The target was a peptidase from Chryseobacterium, or possibly one domain of it. The site combined a stretch of loop with a neighbouring strand surface bearing both hydrophobic and acidic side chains, and the starting design was a helical minibinder of 91 residues.

Target sequence: MTKINITAKIEKNGESFLFYINIFNISEETLKFNLSNNTGGLARETIHLYDKNKNRLNKGVSYMTPINNVTSLTSIETGESTQVILKANLEEIENDLFLEFKGANFNVKKDKTYYFQIEYLDTKSDMIPFNID

Starting binder: DEEVDDAFRKIFILLLFRVQNGEVELTLEGIEEFLKKKGKKYGLISEETGQTFEEFLQSRKEYFKRQFPEYFSDASDEDSLLKALIELFSQ

All the structures and outcomes here came from modelling, and none was checked by experiment. The starting design was the first lead, and every substitution was made in the binder.

## Trial 1: Four positions in helix 1

Phe8Leu, Leu16Ile, Phe17Leu and Gln20Val together left computed binding about level, so the current lead stayed. Leu17 kept the phenylalanine's target partners, Asp96, Phe98 and Asn107. Leu8 lost the target's Tyr63, Ile16 lost its Gly60, and Val20, lacking an amide, gave up the hydrogen bond to its Lys59 backbone. The contacts did not explain why these losses were tolerated.

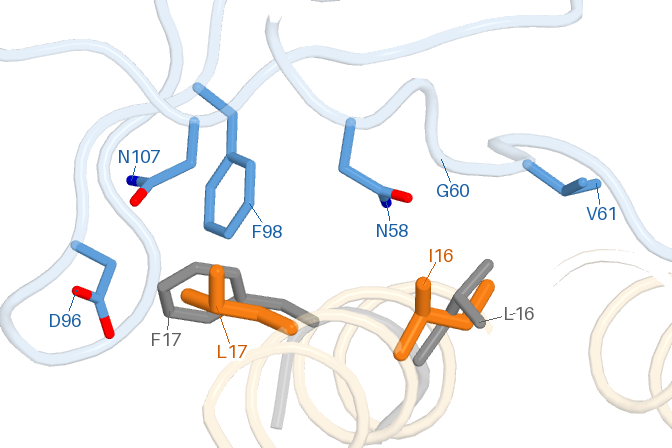
Phe17Leu and Leu16Ile near target Gly60, Val61, Asp96 and Phe98, with old side chains gray, new ones orange and target residues blue. These views use one predicted model apiece and draw its polar contacts as dashes; only those that persist from model to model count as bonds in the text.

## Trial 2: Positions 8 and 17

With Phe8Leu and Phe17Val, the design was predicted to bind worse than the current lead. Leu8 again let go of the target's Tyr63, while the shorter Val17 reached its Phe98 and Asn107 but not Asp96. Neither substitution could be blamed separately.

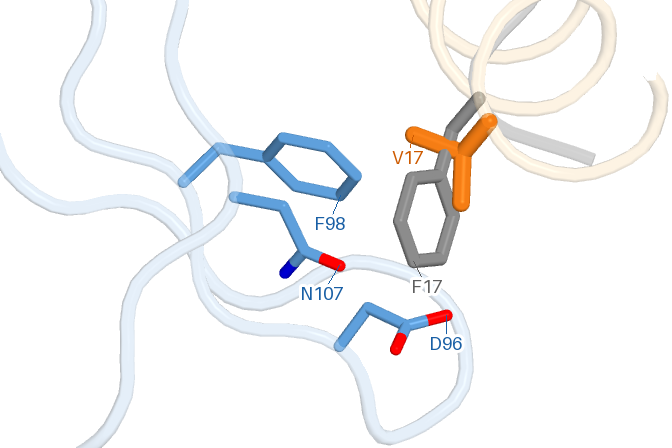
Phe17Val beside target Asp96, Phe98 and Asn107.

## Trial 3: Positions 9 and 12

Arg9Trp with Phe12Gln gave a poorer predicted binder. Arg9 had formed salt bridges with the target's Glu91 and Glu100; tryptophan lay against both, and against Met64, but offered no positive charge. Gln12 lost the phenylalanine's contact with the target's Tyr63, as did the binder's own Tyr63. Lost charge pairing and lost aromatic packing were both plausible causes.

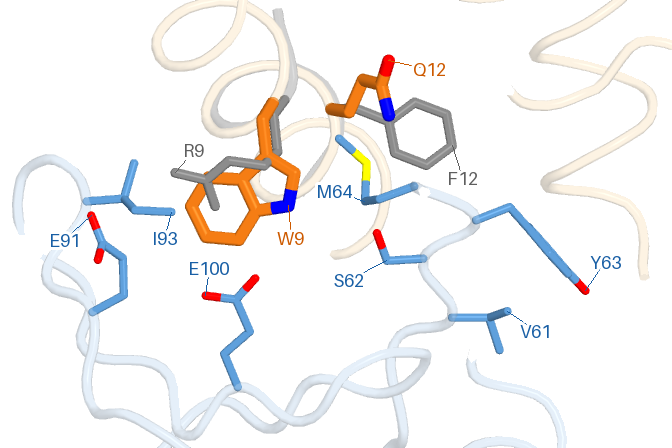
Arg9Trp and Phe12Gln near target Tyr63, Met64, Glu91 and Glu100.

## Trial 4: Positions 13 and 20

Computed binding went down sharply with Ile13Met and Gln20Asn. Methionine kept the isoleucine's contacts with target Ile93, Phe98 and Asn105 and added Glu100, so no loss was apparent there. Asn20, a methylene shorter than glutamine, only grazed the target's Asn58 and no longer bonded to its Lys59 backbone.

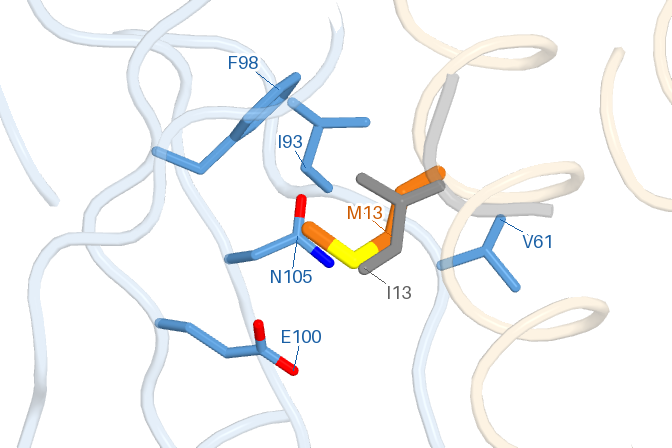
Ile13Met among target Ile93, Phe98, Glu100 and Asn105.

## Trial 5: Positions 9, 13, 63 and 67

The combination of Arg9Pro, Ile13Trp, Tyr63Leu and Gln67Met was predicted to bind far worse. The binder could not be placed reliably, so its new contacts were unknown. Proline removed the charge facing target Glu91 and Glu100 and may have distorted helix 1, while tryptophan may have been too bulky beside target Ile93 and Phe98.

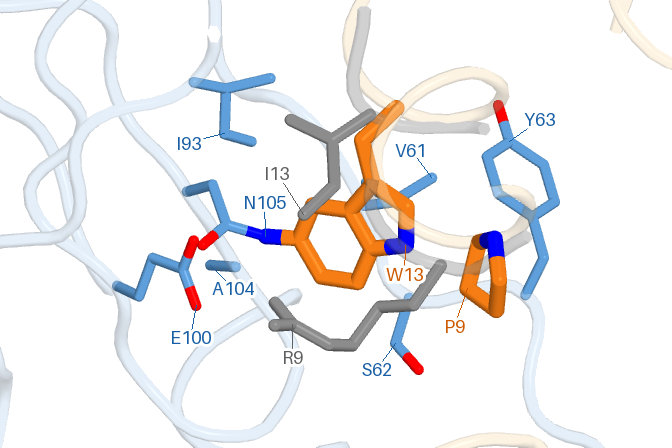
Ile13Trp and Arg9Pro near target Tyr63, Ile93, Glu100 and Asn105.

## Trial 6: Positions 17 and 67

Phe17Ala and Gln67Ser produced a better predicted binder, which became the current lead. Ala17 retained only Phe98 of its target partners. In helix 3, where Gln67 had merely brushed the target loop, serine hydrogen-bonded to the Met64 backbone, and binder Phe64 gained contact with target Tyr63. Closer engagement of the loop may have helped, and a large side chain at 17 appeared dispensable.

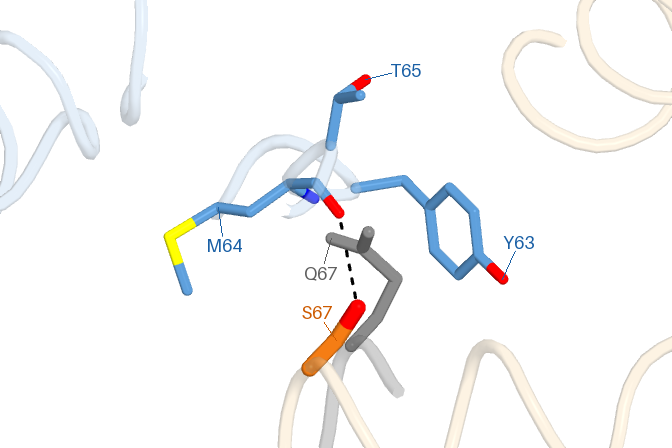
Gln67Ser beside target Tyr63, Met64 and Thr65.

## Trial 7: Positions 16, 63, 67 and 89

Computed binding went up with Leu16Asn, Tyr63Phe, Ser67Gln and Phe89Leu, and all four were carried forward in the current lead. Asn16 kept the leucine's contact with target Gly60 and added a hydrogen bond to the Val61 backbone. The restored Gln67 held serine's bond to target Met64 while also resting against Tyr63, Met64 and Ile67.

Binder Phe63 stayed against target Tyr63, and position 89 had no lasting target contact before or after. Binder Phe12, Ile13 and Arg66 picked up target Ser62, Glu100 and Ile67, respectively. Amides suit exposed loop backbone, which offered a plausible explanation, though no substitution was isolated.

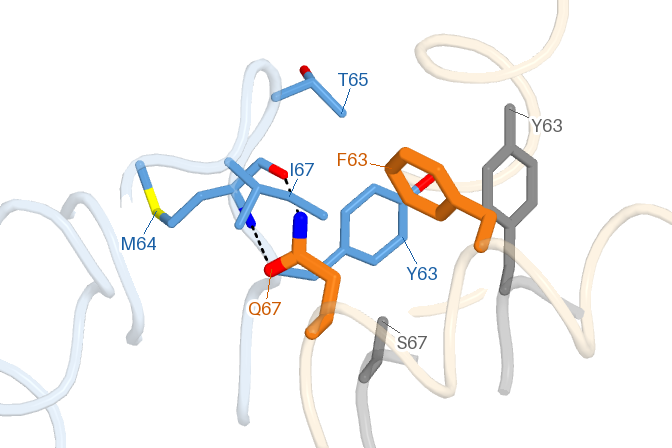
Ser67Gln and Tyr63Phe near target Tyr63, Met64, Thr65 and Ile67.

## Trial 8: Positions 8, 16, 17 and 63

A variant carrying Phe8Leu, Asn16Gln, Ala17Asn and Phe63Ala was predicted to bind worse than the current lead. Gln16 preserved the bond to target Val61, and Asn17 added one to Asn107. Leu8 still met target Tyr63, but Ala63 hardly reached it. Thinner packing around that ring may have mattered, as may binder Asp6 approaching the like-charged target Glu91.

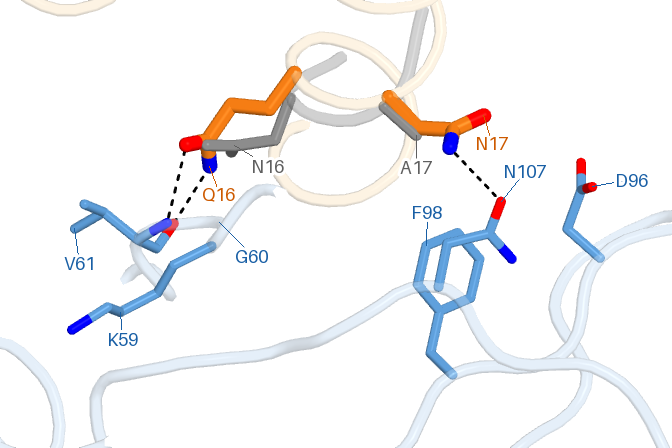
Asn16Gln and Ala17Asn near target Gly60, Val61, Phe98 and Asn107.

## Trial 9: Positions 13, 38, 60 and 61

Ile13Lys, Lys38Arg, Arg60Phe and Lys61Leu made a poorer predicted binder. Lys13 formed salt bridges with target Glu91 and Glu100, but binder Arg9 lost its bridge to Glu100, suggesting competition. The new charge also sat beside hydrophobic target Ile93 and Phe98. Arg38 maintained the bridge to target Glu94, and neither Phe60 nor Leu61 engaged the target consistently.

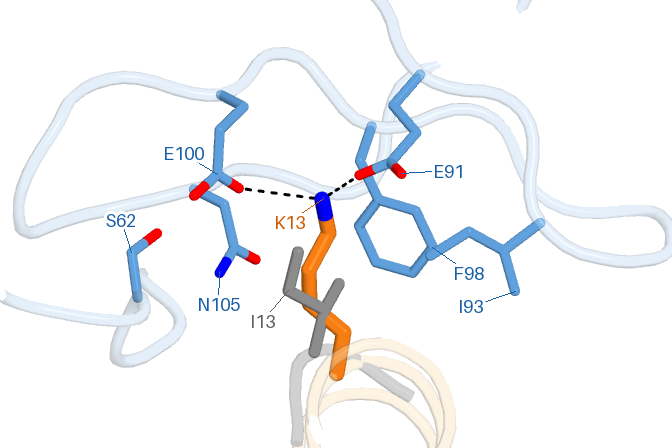
Ile13Lys among target Glu91, Ile93, Phe98 and Glu100.

## Trial 10: Positions 8 and 64

Pairing Phe8Leu with Phe64Leu sent computed binding down a long way. Position 8 exchanged packing against target Tyr63 for a backbone hydrogen bond, and Leu64 only skimmed that residue. Phe64 had lacked a stable target contact in the current lead, so it may have supported the binder's fold. Consistent with a wider shift, contacts with target Val61, Ser62 and Ile67 were lost elsewhere.

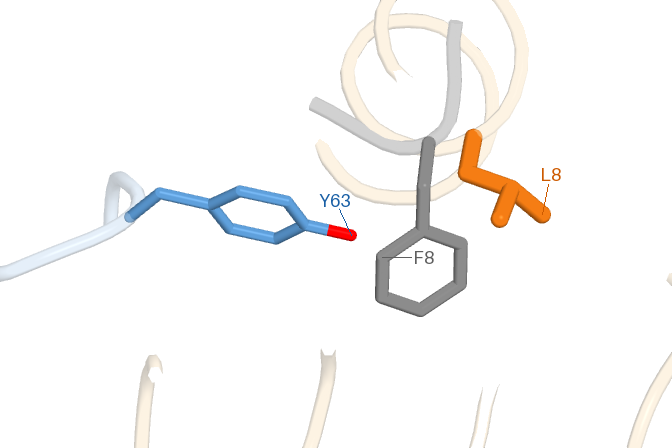
Phe8Leu beside target Tyr63.

## Trial 11: Positions 9, 41, 63 and 68

The set Arg9Lys, Lys41His, Phe63Met and Phe68Asn was predicted to bind worse. Lys9 kept the salt bridges but not arginine's contacts with target Tyr63, and His41 lost the bridge to target Glu94. Met63 shifted from target Tyr63 to Met64, while Asn68 left Val61 and Tyr63. Preserving the charge at 9 was evidently not enough with so much packing gone.

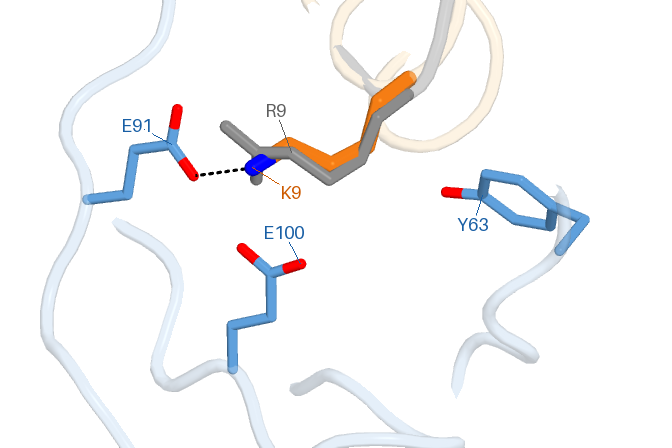
Arg9Lys near target Tyr63, Glu91 and Glu100.

## Trial 12: Positions 14, 18, 41 and 68

Computed binding went down with Leu14Arg, Arg18Glu, Lys41Gln and Phe68Leu. Arg14 took over Arg18's salt bridge to target Asp96 but lost leucine's contact with Phe98. Glu18 put a negative charge near target Glu94, just as Gln41 reduced a salt bridge there to a hydrogen bond, probably a poor match for this acidic patch. Leu68 traded target Val61 and Tyr63 for Met64.

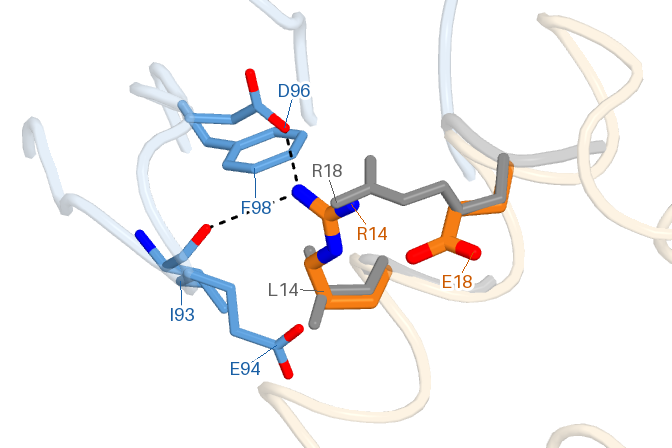
Leu14Arg and Arg18Glu near target Ile93, Glu94, Asp96 and Phe98.

## Trial 13: Positions 8 and 13

Phe8Leu plus Ile13Met yielded a poorer predicted binder. Both residues kept their target partners, although binder Phe12 lost target Ser62 and binder Arg66 lost target Ile67. The contacts said little about the cause; flexible methionine may have fitted the strand surface less snugly than branched isoleucine.

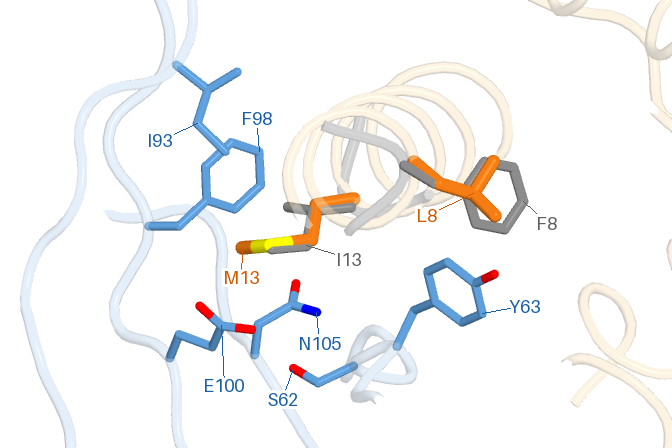
Ile13Met and Phe8Leu near target Tyr63, Ile93, Phe98 and Glu100.

## Trial 14: Positions 9, 14, 67 and 88

With Arg9Tyr, Leu14Tyr, Gln67Val and Leu88Asn, the design was predicted to bind much worse, and no trustworthy placement emerged. Any explanation was therefore tentative. The substitutions removed the charge at 9, the amide that had bonded to target Met64, and leucines that had touched target Phe98 and Val61.

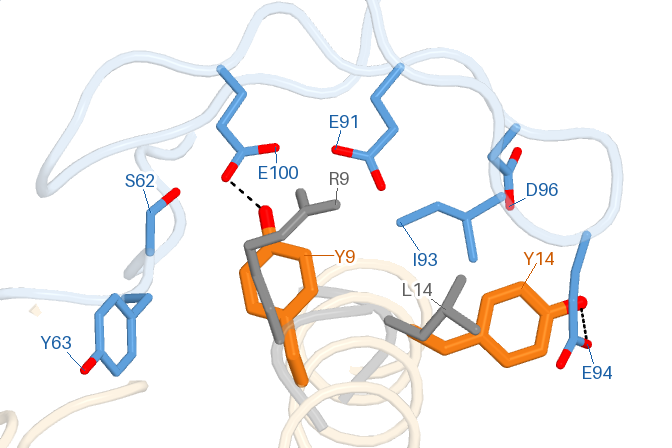
Leu14Tyr and Arg9Tyr near target Tyr63, Glu91, Ile93 and Glu100.

## Trial 15: Positions 8 and 39

Computed binding went down after Phe8Leu and Gly39Leu. Leu8 made only marginal contact with target Tyr63, where phenylalanine had packed. Position 39 had no regular target partner in either form, but nearby binder Lys41 lost its packing against target Glu94, so an indirect effect through helix 2 was possible.

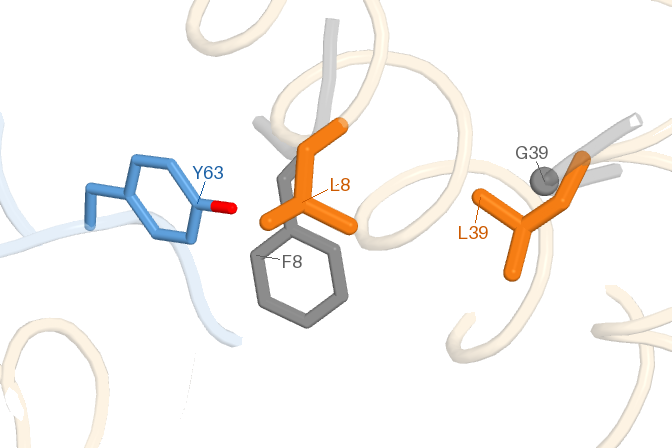
Phe8Leu and Gly39Leu, with target Tyr63.

## Trial 16: Positions 9, 12, 66 and 67

Arg9Tyr, Phe12Tyr, Arg66Glu and Gln67Asn gave a far poorer predicted binder. Tyr9 hydrogen-bonded to target Glu100 and Tyr12 to the Val61 backbone, but the salt bridges from position 9 were gone. Glu66 loosened its hold on target Ile67, and the shorter Asn67 missed the Met64 backbone. The new bonds apparently could not offset those losses.

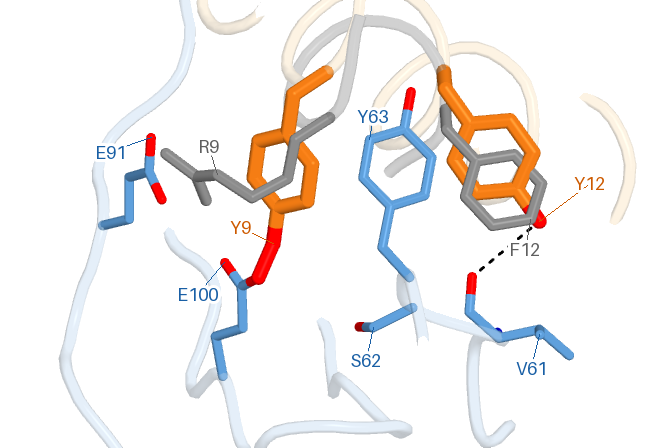
Arg9Tyr and Phe12Tyr near target Val61, Tyr63, Glu91 and Glu100.

## Trial 17: Positions 13 and 20

The design with Ile13Asn and Gln20Thr was predicted to bind far worse. Asn13 hydrogen-bonded to target Asn105 but lost Ile93 and Glu100, suggesting that a small polar group covered this surface poorly. Thr20 bonded to target Asn58 instead of the Lys59 backbone, and binder Asn16 lost its grip on target Gly60 and Val61.

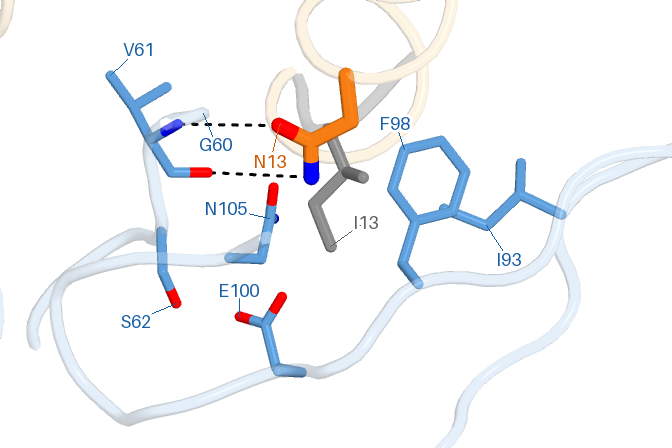
Ile13Asn among target Ile93, Phe98, Glu100 and Asn105.

## The resulting design

The best design was the one from trial 7, a far better predicted binder than the start, with a confidently modelled interface. Its net substitutions were Leu16Asn, Phe17Ala, Tyr63Phe and Phe89Leu.

Final binder: DEEVDDAFRKIFILLNARVQNGEVELTLEGIEEFLKKKGKKYGLISEETGQTFEEFLQSRKEFFKRQFPEYFSDASDEDSLLKALIELLSQ

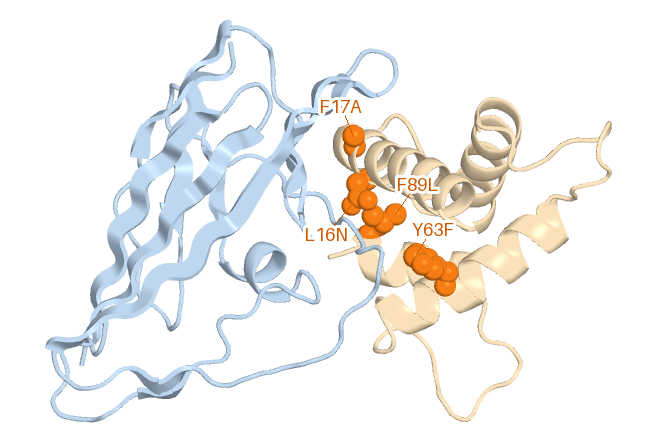
The final complex, with the target pale blue, the binder pale orange and side chains that differ from the start as orange spheres.

## What this target wants

Because substitutions always came in groups, preferences at single positions remained inferences. On the target's strands, the predictions favored aliphatic binder residues, Ile13 and Leu14, against Ile93 and Phe98, with alanine sufficient at 17. Around them they favored positive charges: binder Arg9 facing Glu91 and Glu100, Lys10 facing Glu91, Arg18 facing Asp96, and Lys38 and Lys41 facing Glu94.

Along the loop, they favored binder phenylalanines at 8, 12, 63 and 68 around target Tyr63, possibly supported by binder Phe64. Binder Asn16, Gln20 and Gln67 supplied amides for the target backbone at Val61, Lys59 and Met64, although one level-ranking variant managed without Phe8 and Gln20.

The predictions argued against replacing binder Arg9 or Ile13, stripping aromatic rings from around target Tyr63, and placing negative charge near the target's acidic patch. Extra hydrogen bonds or salt bridges did not rescue variants that gave up established packing.